Engineer: The target is a bacterial bAvd-like domain-containing protein: MAKEVDAITQIYDFVLWFIPKIDKFPRNRRFVLGDRIEVLTLEILELLIEAAYTRRKSTLLRTANLKLEKLRYLVRLAKDLQAINLKAYGHAAKLLDGAGRSIGGWLKYSENEKPQASV

The starting binder is a nanobody, numbered sequentially along its chain: QVQLQESGGGSVQAGGSLKLSCAASGRTISELIVGWFRQAPGQDREFVATIIPKNIPLYADSVKGRFTISRDNAKNTGYLQMNSLKPEDTAVYYCAAIPKDRPRSFLDFDYWGQGTQVTVSS

This is the structural model for those sequences.
């Protein structure tokens, strides 16, 4: 429960905090960079919610972990292209690092423990 | 305390549409994160859709592009519009909610409705 709760909560908090910042991106960055970040962030959250309700969750968690790596690069690119300032980037990096540790821990736990056969 | 009542289920042929309703009482729906889940016989309950704050919808991959989640704050009711229905959408559909001022895991939807049956014939 703790690893699942931490991962979902951390991505959820990131969505609530960061998605509104995309609305404030310069227009020429919103359609290329902002849209990609938004879709990727929401896809990670969807995967984590699905994983919470699926016995065989390792594929979903691996996919979420890979998408999180892509998200880290796109958020850094948003900072390099000045769509977000350094303070916002620092906070985003902290949130994504925490989420990454939680997803990784959840994945490691799910791979090292046999899936429960009983309901 | 929140009470949820689903309605709008029924039988429909493949390709058809249904709109499910989730009437909330005890709290205003604007204070809730409302989600839809479904359970087919012999299967685990699975996530279908939810709306998180700022009216951001989230969907399971199997329903994206066919289902639309919405709400009407004036009627204190959430909705799930289901289009292009397939036999594999056959399930009992549940409305669920958590308070949105508590940033908690989606593992702990606190309130659940009784469910409404959706049956899709080929």
């Amino acid at each position: 429960m703790a690893k699942e709760v931490d991962a979902i909560t951390q991505i959820y908090d990131f969505v609530l905090w960061f998605i509104p910042k995309i609305d404030k991106f310069p227009r020429n960055r919103r359609f290329v960079l902002g849209d990609r970040i938004e879709v990727l962030t929401l896809e990670i959250l969807e995967l984590l919610i699905e994983a919470a309700y699926t016995r065989r969750k390792s594929t979903l968690l691996r996919t979420a972990n890979l998408k999180l790596e892509k998200l880290r690069y796109l958020v850094r690119l948003a900072k390099d292209l000045q769509a977000i300032n350094l303070k916002a980037y620092g906070h985003a990096a902290k949130l994504l690092d925490g989420a990454g540790r939680s997803i990784g821990g959840w994945l490691k736990y799910s791979e090292n423990e046999k899936p429960q056969a009983s309901v | 305390q929140v009470q949820l009542q689903e309605s709008g289920g029924g039988s429909v042929q493949a390709g058809g549409s249904l709109k499910l309703s989730c009437a909330a009482s005890g709290r205003t729906i604007s204070e809730l994160i409302v989600g839809w889940f479904r359970q087919a016989p012999g299967q685990d309950r699975e996530f279908v859709a939810t709306i998180i704050p700022k009216n951001i919808p989230l969907y399971a991959d199997s329903v994206k592009g066919r289902f639309t989640i919405s709400r009407d704050n004036a009627k204190n009711t959430g909705y799930l519009q289901m289009n292009s229905l397939k036999p594999e959408d056959t399930a009992v559909y549940y409305c669920a909610a958590i308070p949105k001022d508590r940033p908690r895991s989606f593992l702990d939807f606190d309130y659940w409705g009784q469910g409404t049956q959706v049956t899709v014939s080929s």

Where do they meet?

Analyst: All structures and binding outcomes here are computed, not measured. The nanobody covers a mostly helical surface. Its CDR2 sets I52 and P53 against target Y12, and L58 against target L42, L45 and E46. In CDR3, F106 and L107 gather around target I8. The framework contributes too: F37 meets target Y53, F47 lies on target I49 and E50, and D44 and K64 form salt bridges with target R55 and E46, respectively.

Engineer: Call the best design so far the template. What do binder mutations P53M and L107N do in the first round?

Analyst: They are predicted to be severely damaging. P53 rests on target Y12 and L16, and L107 on target E4, V5, I8 and A52, but the variant cannot be placed reliably. Losing proline's rigidity or putting a polar amide on a largely nonpolar patch could each be responsible.

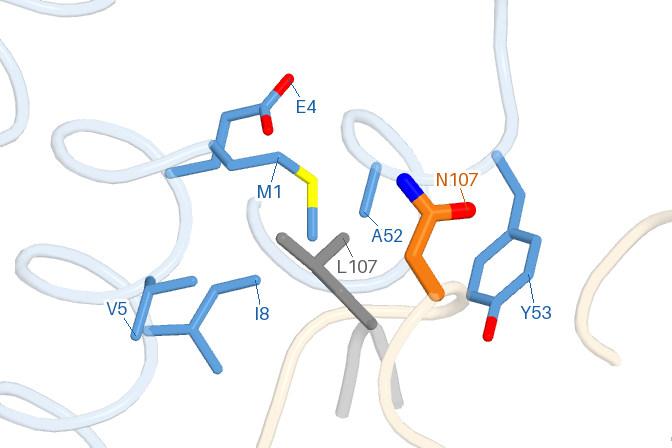
L107N near target V5, I8 and A52, with the old side chain gray, the new one orange and target residues blue. Here and below, any dashes link polar atoms that lie close in one sampled model; a bond that most other predictions lack is treated as absent in the text.

Engineer: What about P57K, in CDR2?

Analyst: It outperforms the start in silico and becomes the template. Proline has no lasting target contact here, and lysine only grazes target E46. However, binder K54 gains packing against target P20, so the benefit may come from letting the loop adjust.

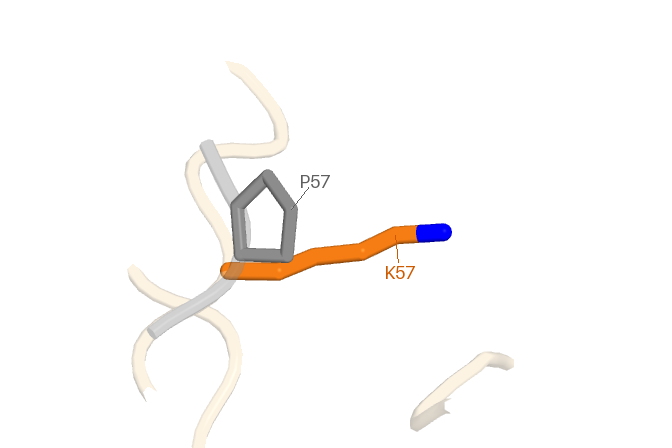
P57K, with no target residue close enough to draw.

Engineer: And F109I, in CDR3?

Analyst: That variant is far less likely to bind, by the model. F109 only brushes target Y53, yet with isoleucine no dependable complex emerges. So faint a contact does not explain the loss; perhaps the ring supports CDR3 itself.

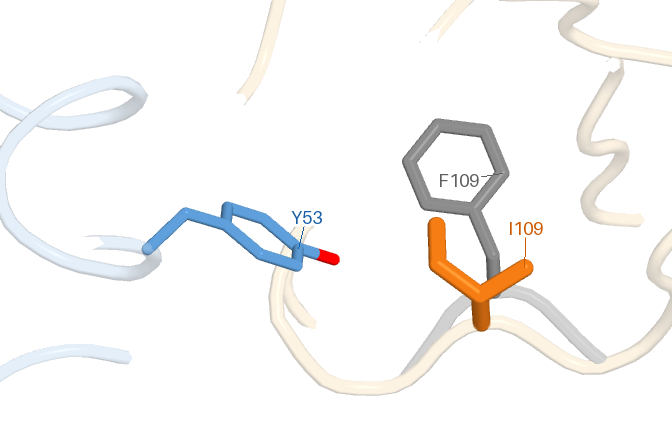
F109I beside target Y53.

Engineer: How does I33Y, in CDR1, fare with K57N?

Analyst: The pair underperforms badly in silico. Both positions keep their marginal contacts, 33 with target Y12 and 57 with target E46. The losses lie elsewhere: binder K54 leaves target P20, L107 leaves target A52, and F106 loses its backbone hydrogen bond to target Y53. This suggests a shifted fit, which either mutation might cause.

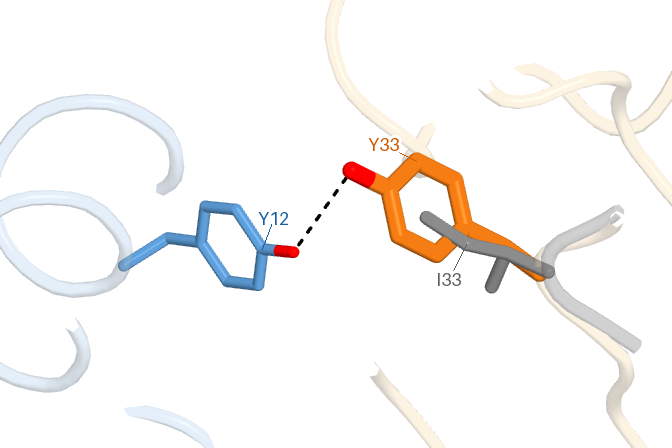
I33Y beside target Y12.

Engineer: Suppose the round combines K57R and F109D.

Analyst: The predicted damage is large. K57 and F109 only skim target E46 and Y53, and the variant has no trustworthy placement. Arginine preserves the charge, so exchanging a ring for a carboxylate looks the likelier cause, though the two are not separated.

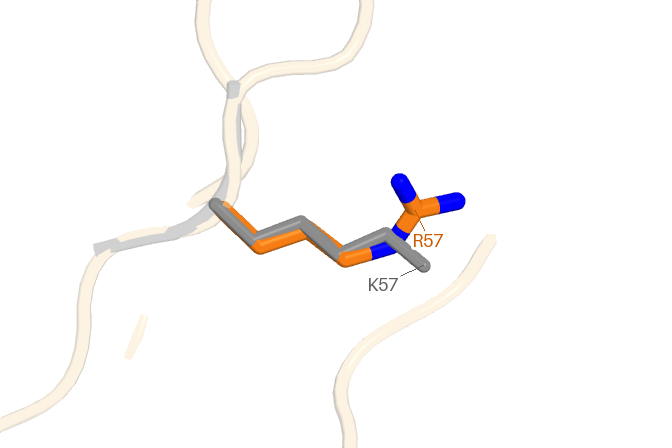
K57R, with no target residue within drawing range.

Engineer: What does L58R do alone?

Analyst: By the model, it makes binding much less likely. Leucine fits against target L42, L45 and E46, whereas arginine yields no well-defined complex. Despite the nearby glutamate, a long charged side chain probably suits the two target leucines poorly.

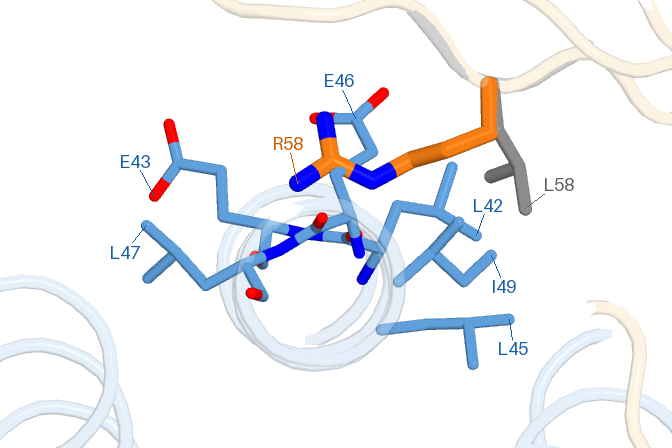
L58R among target L42, L45, E46 and I49.

Engineer: How about Y59F in CDR2 with P103G in CDR3?

Analyst: Together they are predicted to be advantageous, and both join P57K in the template. Position 59 hydrogen-bonds to target E46 through its backbone, so the bond survives removal of the hydroxyl. Neither proline nor glycine at 103 holds a contact with the target. The contacts leave this gain unexplained.

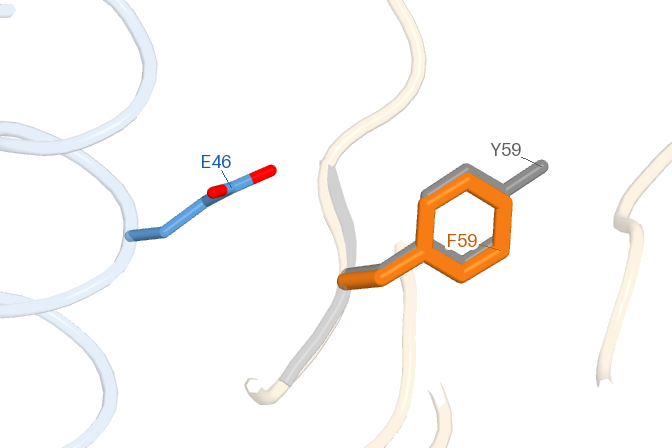
Y59F beside target E46.

Engineer: And K54W with F59N, both in CDR2?

Analyst: This variant greatly underperforms the template in silico. Tryptophan keeps lysine's contact with target P20 and adds L16, and N59 retains the backbone bond to target E46. Meanwhile, binder D44 stops packing against target R55. The bulkier tryptophan or the missing ring at 59 may alter how the nanobody sits.

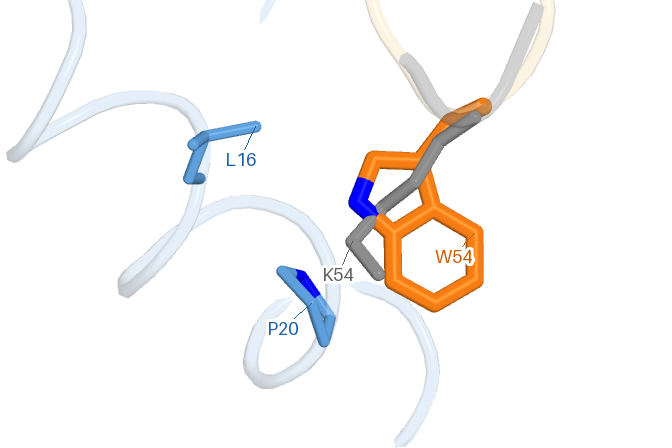
K54W near target L16 and P20.

Engineer: What happens with F106Y and F109L?

Analyst: They are predicted to be highly damaging. F106 lies against target I8, Y12 and I49, with F109 at the edge of target Y53, but the variant's position is uncertain. A hydroxyl may be costly to bury at 106, or leucine may be a poor substitute for the ring at 109.

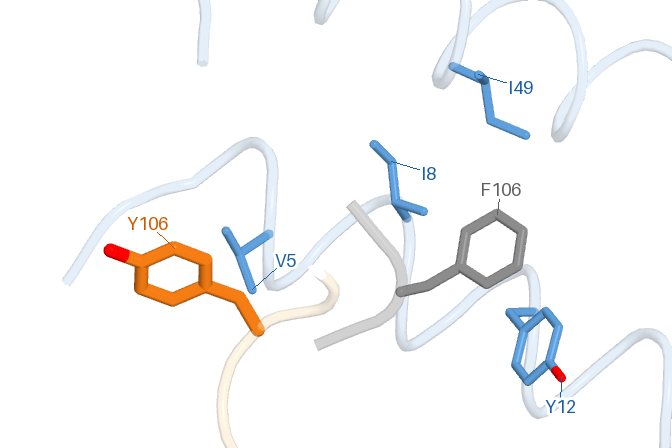
F106Y among target V5, I8, Y12 and I49.

Engineer: What happens with L32Y, in CDR1, and F106R?

Analyst: The design is more likely to bind, by the model, and the template takes both mutations. Arginine gives up phenylalanine's contacts with target I8 and I49, keeps Y12, and adds T9 and a salt bridge to D13. Its long aliphatic stem can pack while its charged tip pairs with the acid. Binder I33 and L107 also settle against target Y12, and K54 reaches target L16, although L107 leaves target E4. Position 32 has no stable target contact before or after, so arginine offers the more visible explanation, but its effect is not isolated.

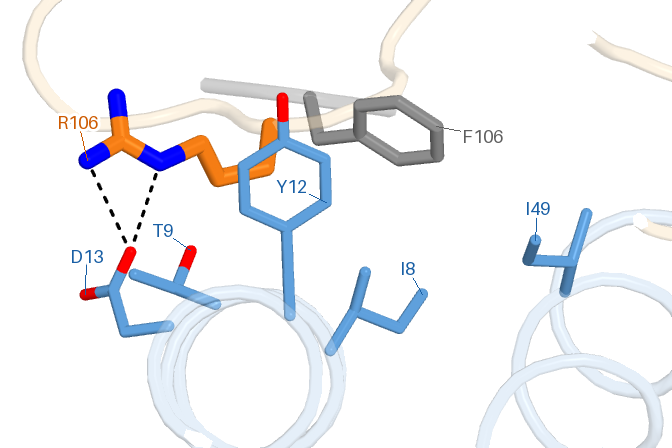
F106R with target I8, T9, Y12, D13 and I49.

Engineer: Take I52F with L107Y.

Analyst: In silico, they underperform by a wide margin. I52 presses on target Y12, and L107 now occupies the patch formed by target I8, Y12 and I49. With the two aromatics there is no credible bound arrangement, possibly because they crowd those spaces.

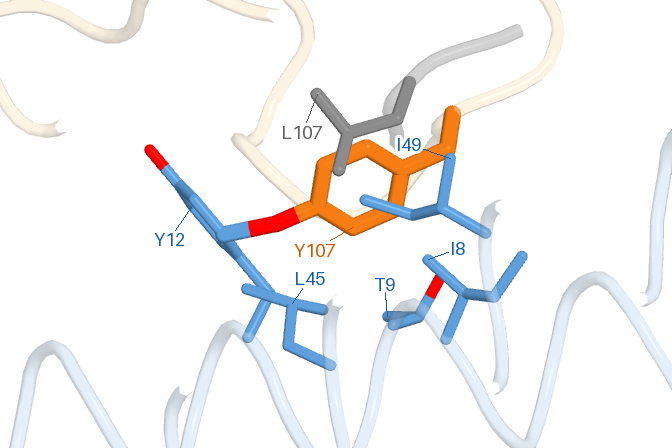
L107Y near target I8, Y12 and I49.

Engineer: And a round with L58F and R106M?

Analyst: Heavy damage is predicted, and the complex is no longer clearly defined. Methionine cannot reproduce the salt bridge to target D13, while phenylalanine may be too broad for leucine's place against target L42, L45 and E46. Either could account for it.

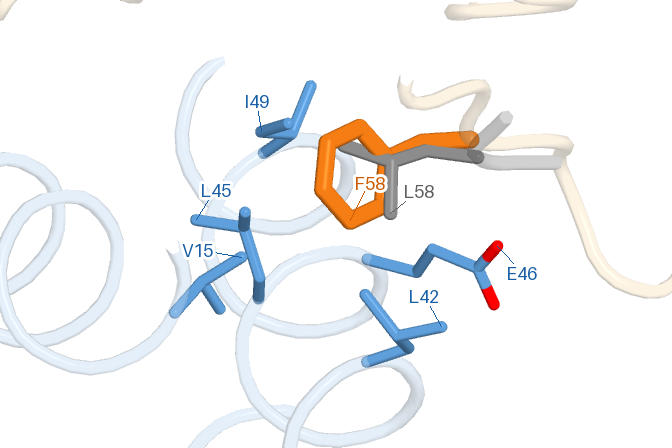
L58F near target V15, L42, L45 and E46.

Engineer: What about I52R by itself?

Analyst: Binding becomes far less likely, by the model. Isoleucine lies against target Y12, and the arginine variant finds no reliable seat. Arginine can stack on aromatic rings, but this spot seems to favor something compact and nonpolar.

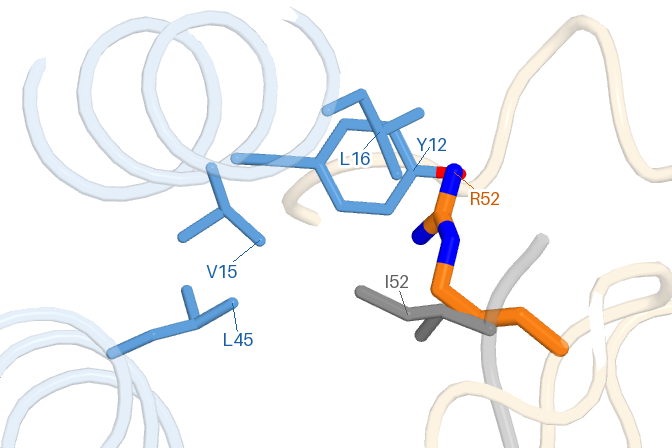
I52R among target Y12, V15, L16 and L45.

Engineer: How do D108F and F109L fare in CDR3?

Analyst: They underperform sharply in silico, leaving the binding geometry unresolved. Both original residues make only glancing contact with target Y53, which explains little. They may help shape the loop that presents R106 and L107.

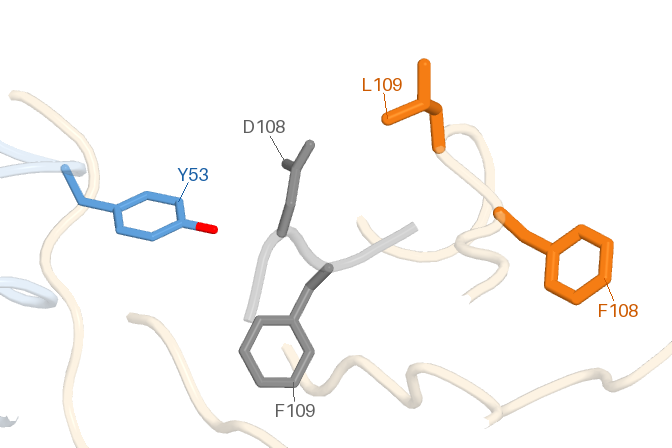
D108F and F109L beside target Y53.

Engineer: And I56L, in CDR2, with L107I?

Analyst: The pair is predicted to be damaging, though less so than the other setbacks. Position 56 moves from target L42 to I19. I107 keeps target I49 and gains a backbone hydrogen bond to Y53, but loses I8 and Y12. Binder R106 also loses its packing on target T9 and Y12, as does K54 on target L16. Both mutations preserve size and hydrophobicity, so side-chain branching appears to matter at one or both positions.

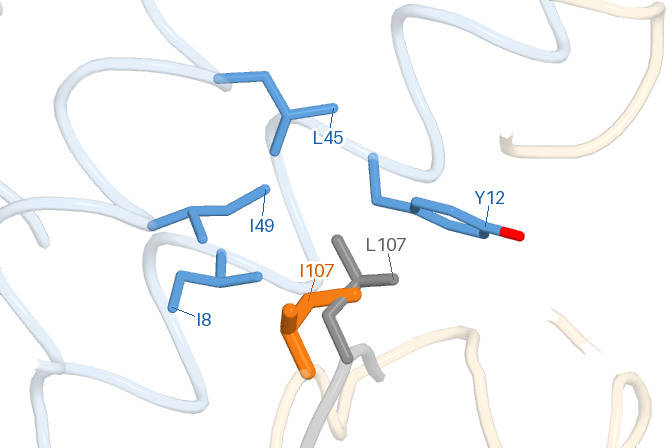
L107I with target I8, Y12, L45 and I49.

Engineer: Which design comes out best overall?

Analyst: The template carrying L32Y, P57K, Y59F, P103G and F106R. By the model, it is far more likely to bind than the start, and its interface is predicted with confidence. Its sequence is: QVQLQESGGGSVQAGGSLKLSCAASGRTISEYIVGWFRQAPGQDREFVATIIPKNIKLFADSVKGRFTISRDNAKNTGYLQMNSLKPEDTAVYYCAAIPKDRGRSRLDFDYWGQGTQVTVSS

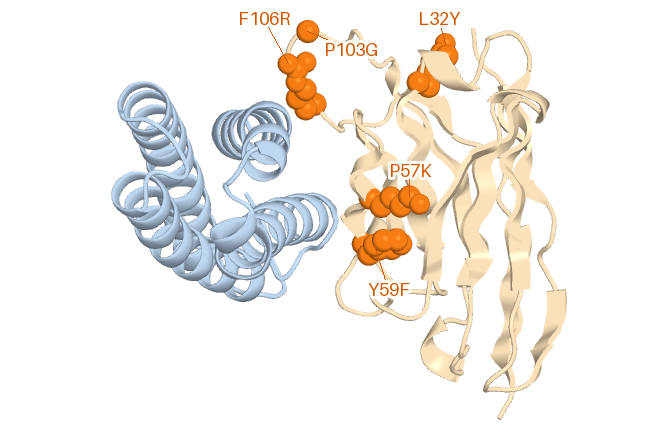
The whole final complex, with the target pale blue, the binder pale orange and side chains that differ from the start as orange spheres.

Engineer: So what does this target want from a binder?

Analyst: The predictions favor closely fitted nonpolar packing: binder I33, I52 and P53 around target Y12, I56 and L58 at target L42, and L107 across target I8, Y12 and I49. They favor the design with arginine at 106, reaching target D13, and lysine over proline at 57. Binder K54 covers target L16 and P20, while the backbone at 59 bonds to target E46. The framework aromatics F37 and F47 and the salt bridges from D44 and K64 persist, although no mutation tests them.

The predictions disfavor arginine at 52 or 58, and every variant replacing F109 fares much worse despite that residue's minimal target contact. Bulkier rings at 52, 54, 58 or 107, and altered branching at 56 or 107, also look risky, though that evidence comes only from paired mutations.